Side-chain changes in a minibinder against chitooligosaccharide deacetylase

A tryptophan on the last helix of the target, a bacterial chitooligosaccharide deacetylase, marked a site otherwise built largely around β-strands. An 87-residue minibinder laid its first helix against that tryptophan and threaded its C-terminal strand between the target's strands. Nothing was measured: every structure and outcome here came from computational prediction.

Target sequence: MRVGFWRIRDALRERGIKPTMAINGRVCENYPRIAEAALELDWEFMGHGYLQGPMHKHDDQQEQIDRAVAAIEKFSGKKVRGWESPGLTETFQTIDCLARAGVEYVADWVLDDQPVEIETSEGPMLSVPYTVETNDITMMALQQHSSDEMFKRSKDQFDRLYQESTDSARIMSISLHMYLTGAPHRIKYFEDILDYIQGHSDVAVVPGEQIMDWYRAAHGSNA

Starting binder: QLDLNADSERLKTILILIGIVERYQGNDDSVEEFIERHSSDFSEEQKEIVREIFEEYGLKNGAELVEFFKKDDGKIFVIIYPHVDDN

This is the structural model for those sequences.
Amino acid sequence: MRVGFWRIRDALRERGIKPTMAINGRVCENYPRIAEAALELDWEFMGHGYLQGPMHKHDDQQEQIDRAVAAIEKFSGKKVRGWESPGLTETFQTIDCLARAGVEYVADWVLDDQPVEIETSEGPMLSVPYTVETNDITMMALQQHSSDEMFKRSKDQFDRLYQESTDSARIMSISLHMYLTGAPHRIKYFEDILDYIQGHSDVAVVPGEQIMDWYRAAHGSNA
Amino acid sequence: QLDLNADSERLKTILILIGIVERYQGNDDSVEEFIERHSSDFSEEQKEIVREIFEEYGLKNGAELVEFFKKDDGKIFVIIYPHVDDN
């Protein structure tokens, strides 16, 4: 269901927010209209696998990552700096492959409320915090909450981190899927949480690549 | 007071400044001494934006920069991840 994309795009655009779009490499090839709209608005394109092709049984992980990155970079003209990766059993091997492909950060499960550096064979990788319970699959599909949980839970997460952030920055995320939050009866609560967040001082709603830029400025040189 | 809205290069520059003040105690550096000290953190366009910020807010040195950017209020970054999957 692609119609929900346009509702989410409008909610973000009306508020001046540039998100990090988690996108499959194949979407750029098969559904370019959505990807073109995101590119026009200067969204960050984050790798989210290639998904499939008839030749998958011989592909290794490095080849799949390289294919996804190449498809996105060819389409967008932008470097893929971020990746949302799967499964624990391949975490460190996957991270080395991502670093080889030029990826600079991963949006993993929550390791901390702040970025964490991960050593790789190809140099440093940053883990940018990912808030698993402010994901609409978690709230709506798995836990089967009503649509207003988007607002209530995100508000509670935000309020506590905002209070705790007096001595150092805190990071949270909100993850959306077009067929869930993009539904007509759900979009209001996403709009409400954006309005609530933007009503606070010293808050930035920014793509993950800018979190990385901030982190490097705060920690990048050991002077 | 900080404008964290959608001017992407100004916002990027502000985020870098916020990062610097997390580790920088401030001093008598003029704006040009500050820029030289942190030149690796900024593009040439961003250096000009730093000058504009010092001027706009009347900041005369590194110590005033630190006071301007350090607050008791929360500092929180929120990332929105819309997922676009191939079905």

Each mutant was made from and compared with the reference, the best design so far, initially the starting binder.

1. L15V shortened a leucine in the binder's first helix that touched target V206 and Q210. Predicted affinity held steady, and the reference stayed. The valine had no consistent partner and the binder shifted, so new contacts elsewhere may have compensated.

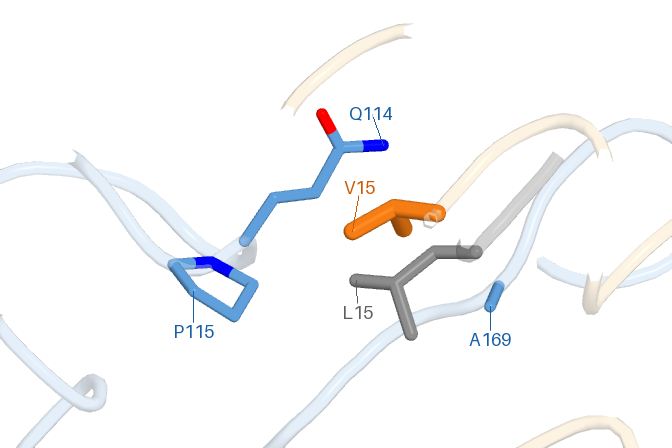
L15V near target Q114, P115 and A169, with the old binder overlaid on the new pose (old side chain gray, new orange, target blue). Dashes in these pictures mark polar contacts in a single prediction; the text goes by what most predictions agree on, which may be fewer bonds.

2. H83R replaced a strand histidine that sat against target H48 and H177 and hydrogen-bonded to target E84. The variant was predicted to bind less avidly than the reference. It could not be placed reliably; arginine was probably too long for this polar pocket.

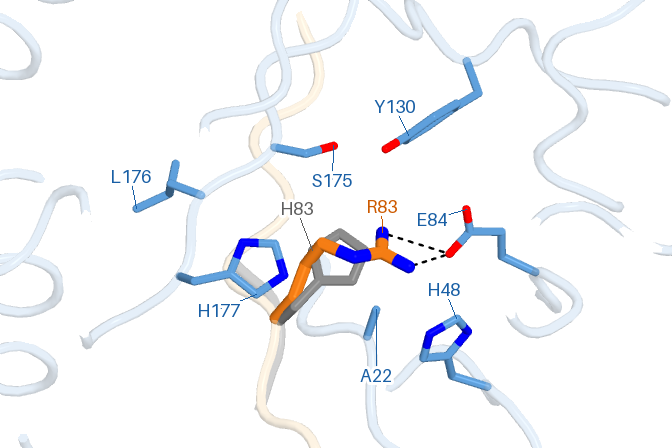
H83R among target H48, E84 and H177.

3. E22K reversed the charge of a helix residue resting on target A218. Versus the reference, it was modelled to bind equally well and was not kept. Lysine only grazed that alanine, suggesting that the contact contributed little.

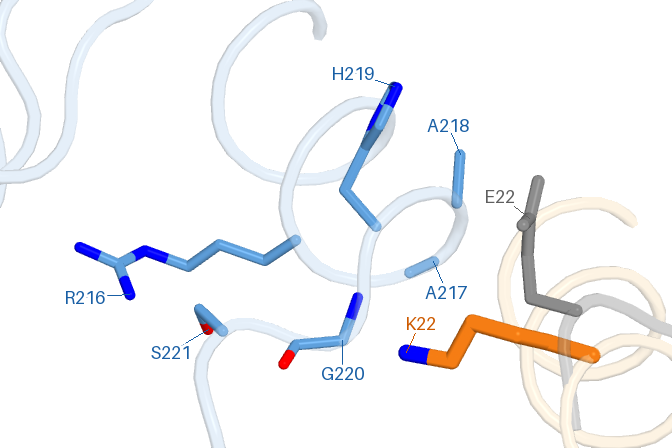
E22K beside target A218, with the old binder overlaid on the new pose.

4. I76M, V84P and D86S changed binder residues that met target F158, F5 and R26, respectively. With all three included, the binder was expected to track the reference closely, so none was retained. Methionine reached further, to target M172, while proline lost backbone hydrogen bonds and serine lost the salt bridge to target R26. Gains and losses may have cancelled.

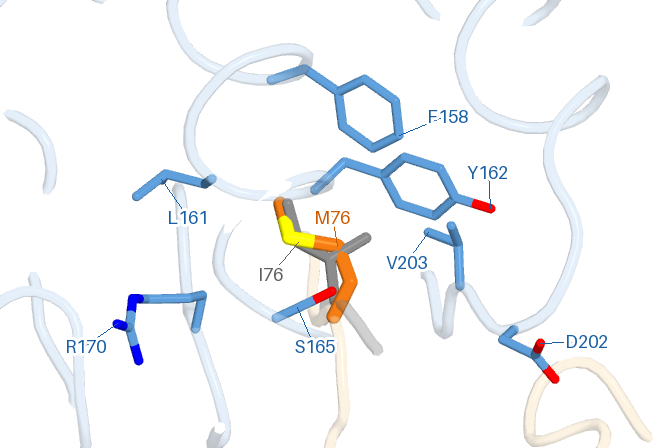
I76M among target F158, L161 and Y162.

5. D72S altered a loop aspartate with no lasting target contact. Under this change, computed affinity stayed level, and the reference stood. Serine hydrogen-bonded to target D202, but such loop bonds may gain little over bonds to water.

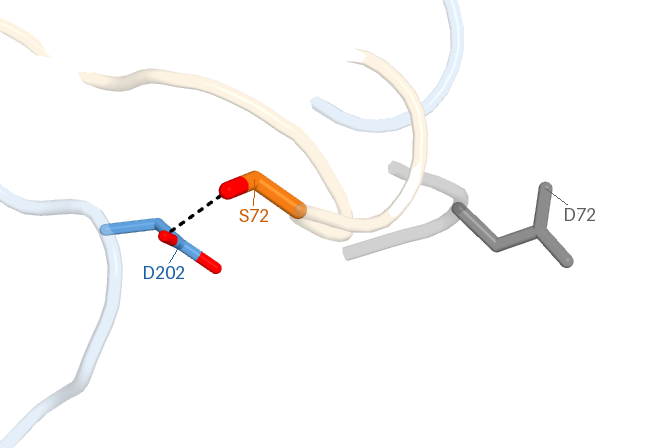
D72S beside target D202, with the old binder overlaid on the new pose.

6. I76T put a small polar residue where a strand isoleucine touched target F158, L161, Y162 and V203. The variant was predicted to bind about as well as the reference and was set aside. Threonine kept the backbone pairing and hydrogen-bonded to target S165, perhaps offsetting its reduced packing.

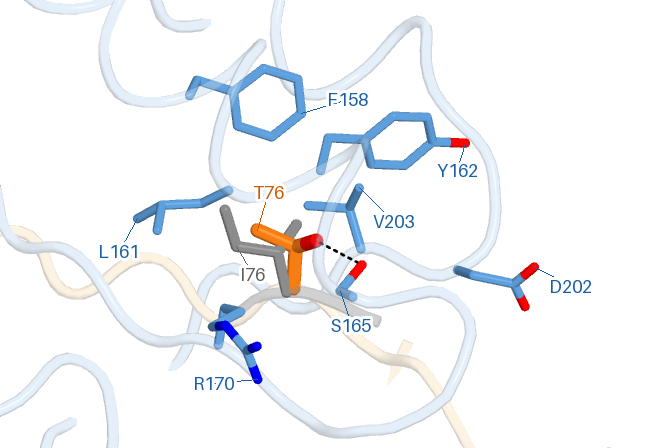
I76T near target F158 and S165.

7. G19K and I20P changed helix residues that skimmed target A217, while I79A trimmed a strand residue nestled against target I171 and I211. Versus the reference, the mutant was predicted to bind worse, and no dependable arrangement emerged. Proline could have disrupted the helix, or alanine left a cavity, but no change was isolated.

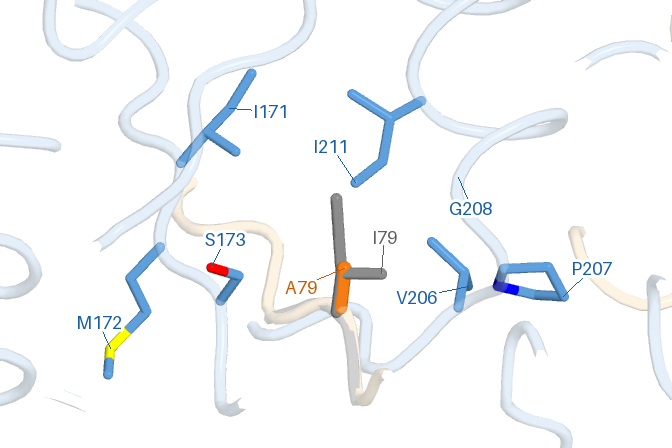
I79A among target I171, G208 and I211.

8. G74I added a side chain to a loop glycine that brushed target S165 and D202. With it included, the binder was expected to outbind the reference, and it became the new reference. Isoleucine rested on target A204, and binder K75 gained a backbone hydrogen bond with target D202. Added packing and a stiffer loop plausibly secured the start of the strand.

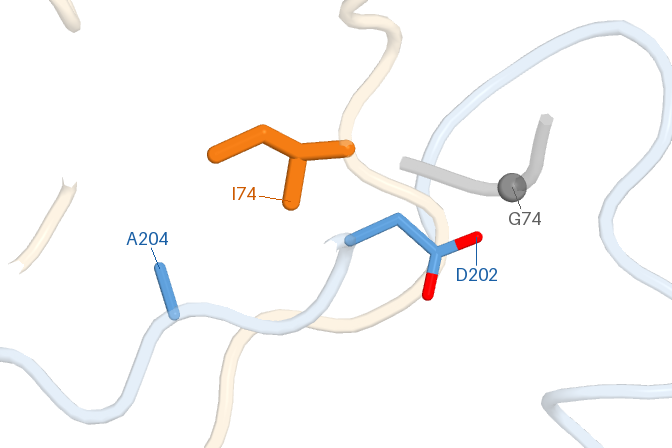
G74I near target D202 and A204, with the old binder overlaid on the new pose.

9. I16Y, R23I and D41L changed residues facing the target's last helix: isoleucine touched target D213, arginine hydrogen-bonded to the backbone of target A217, and aspartate lay against that alanine. Predicted affinity went down. Tyrosine gained a hydrogen bond to target D213, but the other two new residues made only glancing contact. Losing the arginine's bond was one possible cause.

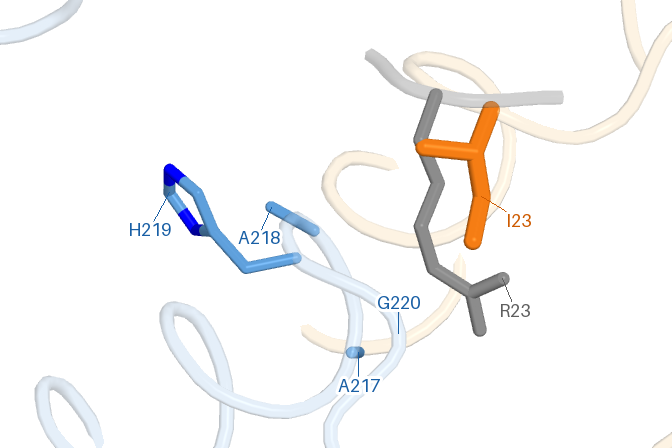
R23I beside target A217, A218 and H219.

10. I18S replaced a helix isoleucine that now only grazed target W214, the site's tryptophan. The variant was predicted to bind about as avidly as the reference, which remained. Serine's contact was equally faint, suggesting that this position bore little load.

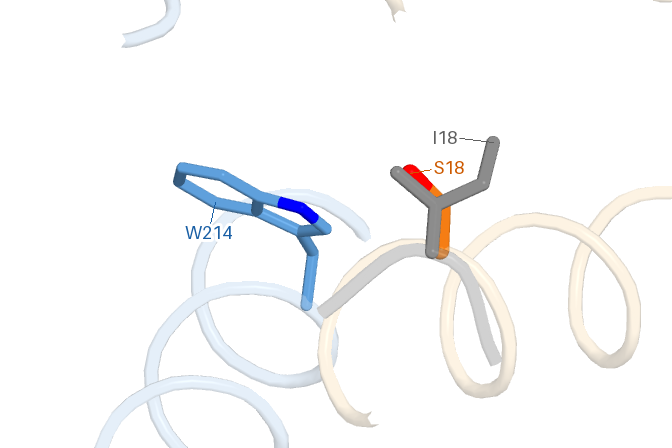
I18S beside target W214.

11. D73R, F77D and I79L changed a loop residue near target D202 and two strand residues against target I171 and I211; the phenylalanine also reached target W214. Versus the reference, modelled binding was worse. Arginine bonded to target S165 and leucine stayed packed, but aspartate lost most of the ring's contacts despite keeping the backbone pairing. A charge in this hydrophobic pocket was the likeliest cost, though it was not tested alone.

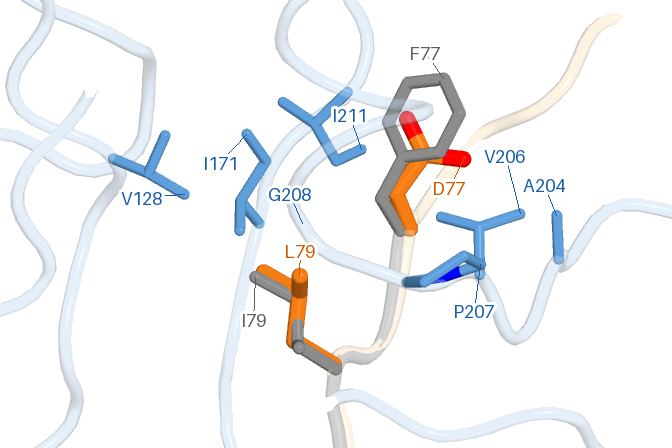
I79L and F77D among target I171, A204 and I211.

12. I76K introduced a charge where isoleucine met target F158, L161 and Y162. With lysine included, predicted binding stayed close to the reference, so isoleucine remained. Lysine left the first two partners for a salt bridge with target D202 and a hydrogen bond to target S165, apparently an even trade.

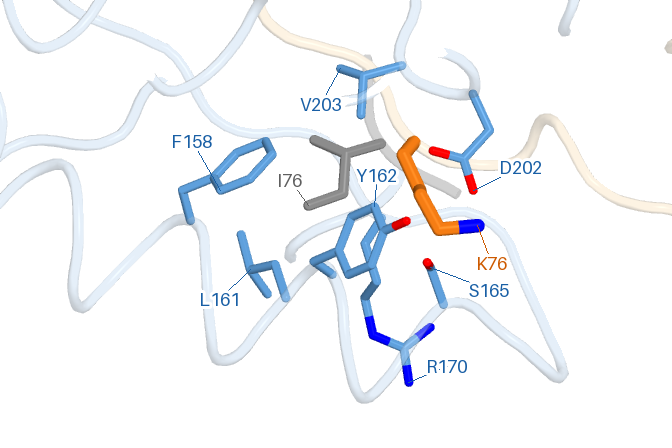
I76K near target Y162, S165 and D202.

13. L4M, R23D and D86N changed a leucine loosely touching target V203, the arginine bonded to target A217, and the aspartate paired with target R26. Computed affinity fell. Methionine remained peripheral, binder D23 had no stable partner, and asparagine lost the salt bridge. Acid may suit a helix's electronegative C-terminal end poorly, although the missing bridge could also have mattered.

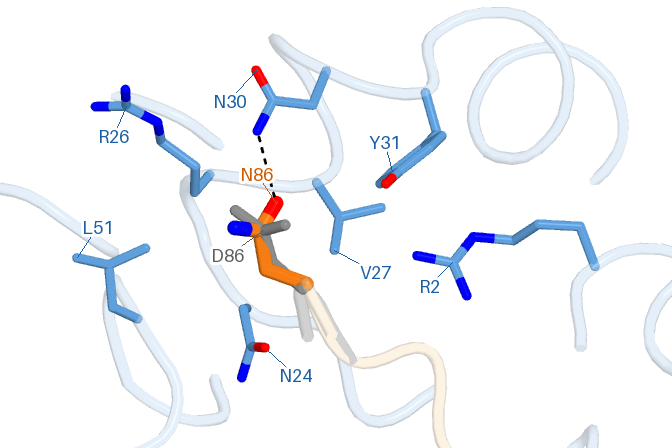
D86N near target N24, R26 and N30.

14. L4N, L15I and V84W changed that same peripheral leucine, a helix contact with target V206, and a strand contact with target F5 and V27. The variant was expected to bind about as well as the reference and was not adopted. Tryptophan added target R2, Y31 and M178 as partners, but backbone bonds to target N24 disappeared, possibly cancelling the gain.

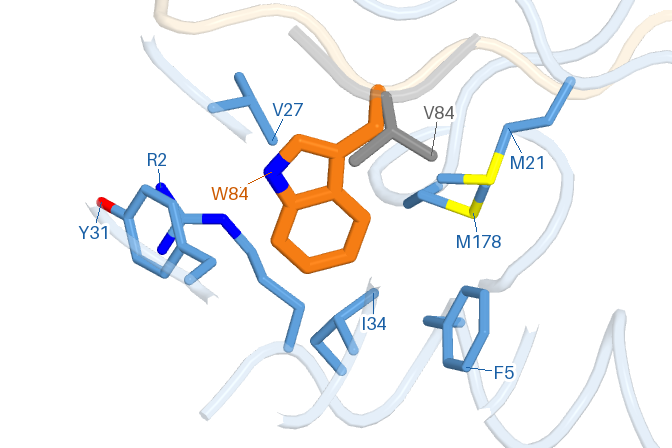
V84W among target F5, Y31 and M178.

15. D41F replaced an aspartate in the binder's second helix that lay against target A217. Versus the reference, it was predicted to bind far better and took over that role. Phenylalanine touched the same alanine, while binder R23 gained hydrogen bonds to the backbone of target R216 and G220. A nonpolar ring probably suited this helix end better than a carboxylate, though the contacts only partly explained so large an effect.

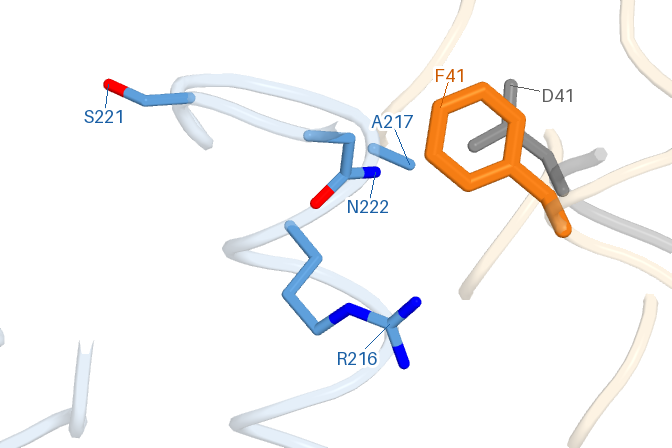
D41F beside target R216 and A217.

16. L15V, I18S and Y81G shrank residues that respectively touched target V206, grazed target W214, and lay against target T20, M46 and Y130. With these included, the binder was expected to outbind the reference, and all three were carried forward. Valine met target Q210 and W214, serine stayed marginal, glycine kept only the backbone pairing, and binder G19 and E22 gained hydrogen bonds. The helix changes had each been neutral in earlier references, hinting that removing tyrosine relieved crowding, but Y81G was never tried alone.

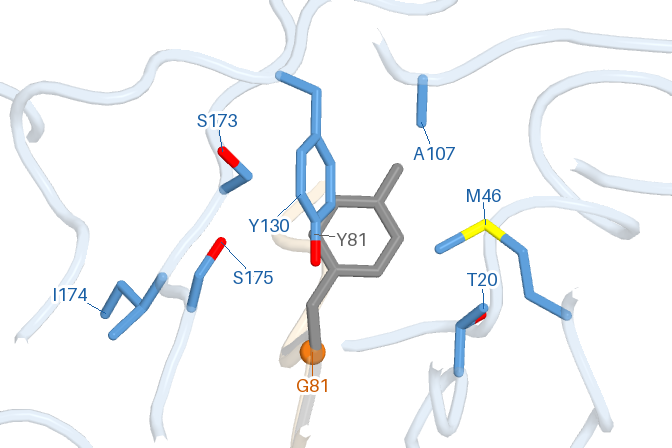
Y81G among target T20, M46 and Y130.

17. V78Y, H83L and D86Q changed a valine tucked against target F158 and I197, the histidine bonded to target E84, and the aspartate paired with target R26. Predicted affinity dropped sharply. Tyrosine lay among different neighbors, including target V128 and I211, suggesting a displaced strand, while leucine and glutamine lost those polar interactions. Any of the three could have contributed.

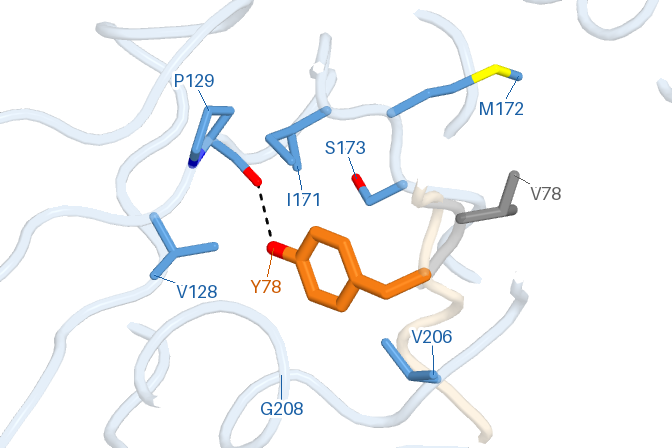
V78Y near target V128, P129 and I171.

The best design was mutant 16, which carried L15V, I18S, D41F, G74I and Y81G and was predicted to bind far better than the start, with a confidently modelled interface.

Final binder: QLDLNADSERLKTIVILSGIVERYQGNDDSVEEFIERHSSFFSEEQKEIVREIFEEYGLKNGAELVEFFKKDDIKIFVIIGPHVDDN

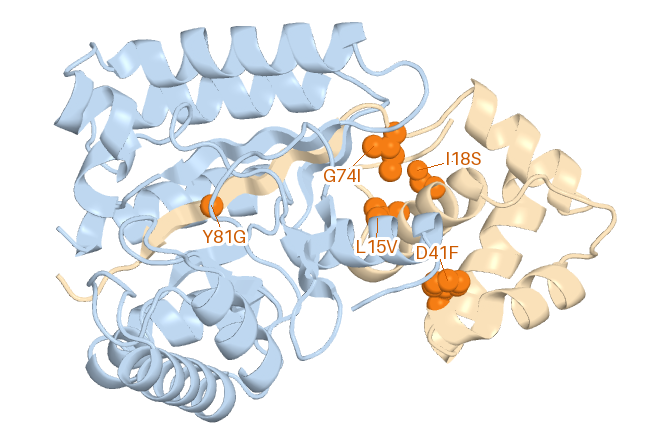
The final complex, with the target pale blue, the binder pale orange, and side chains that differ from the start as orange spheres.

Overall, the predictions favored a binder strand paired with the target's backbone from position 76 to 84. Along it, hydrophobic F77, V78, I79 and I80 filled nonpolar pockets and H83 bonded to target E84, while binder D86, just beyond, paired with target R26. The clearest gains came from hydrophobic side chains at binder positions 74 and 41, facing target A204 and A217, and arginine at binder position 23 appeared to suit the end of the target's last helix.

Binder positions 15, 18, 22, 72 and 76 tolerated substitution, and 81 needed no side chain. The predictions argued against arginine at 83. Less certainly, because the changes came in groups, they also disfavored acid at 23 or 77, isoleucine at 23, proline in the first helix, bulk at 78, alanine at 79 and leucine at 83.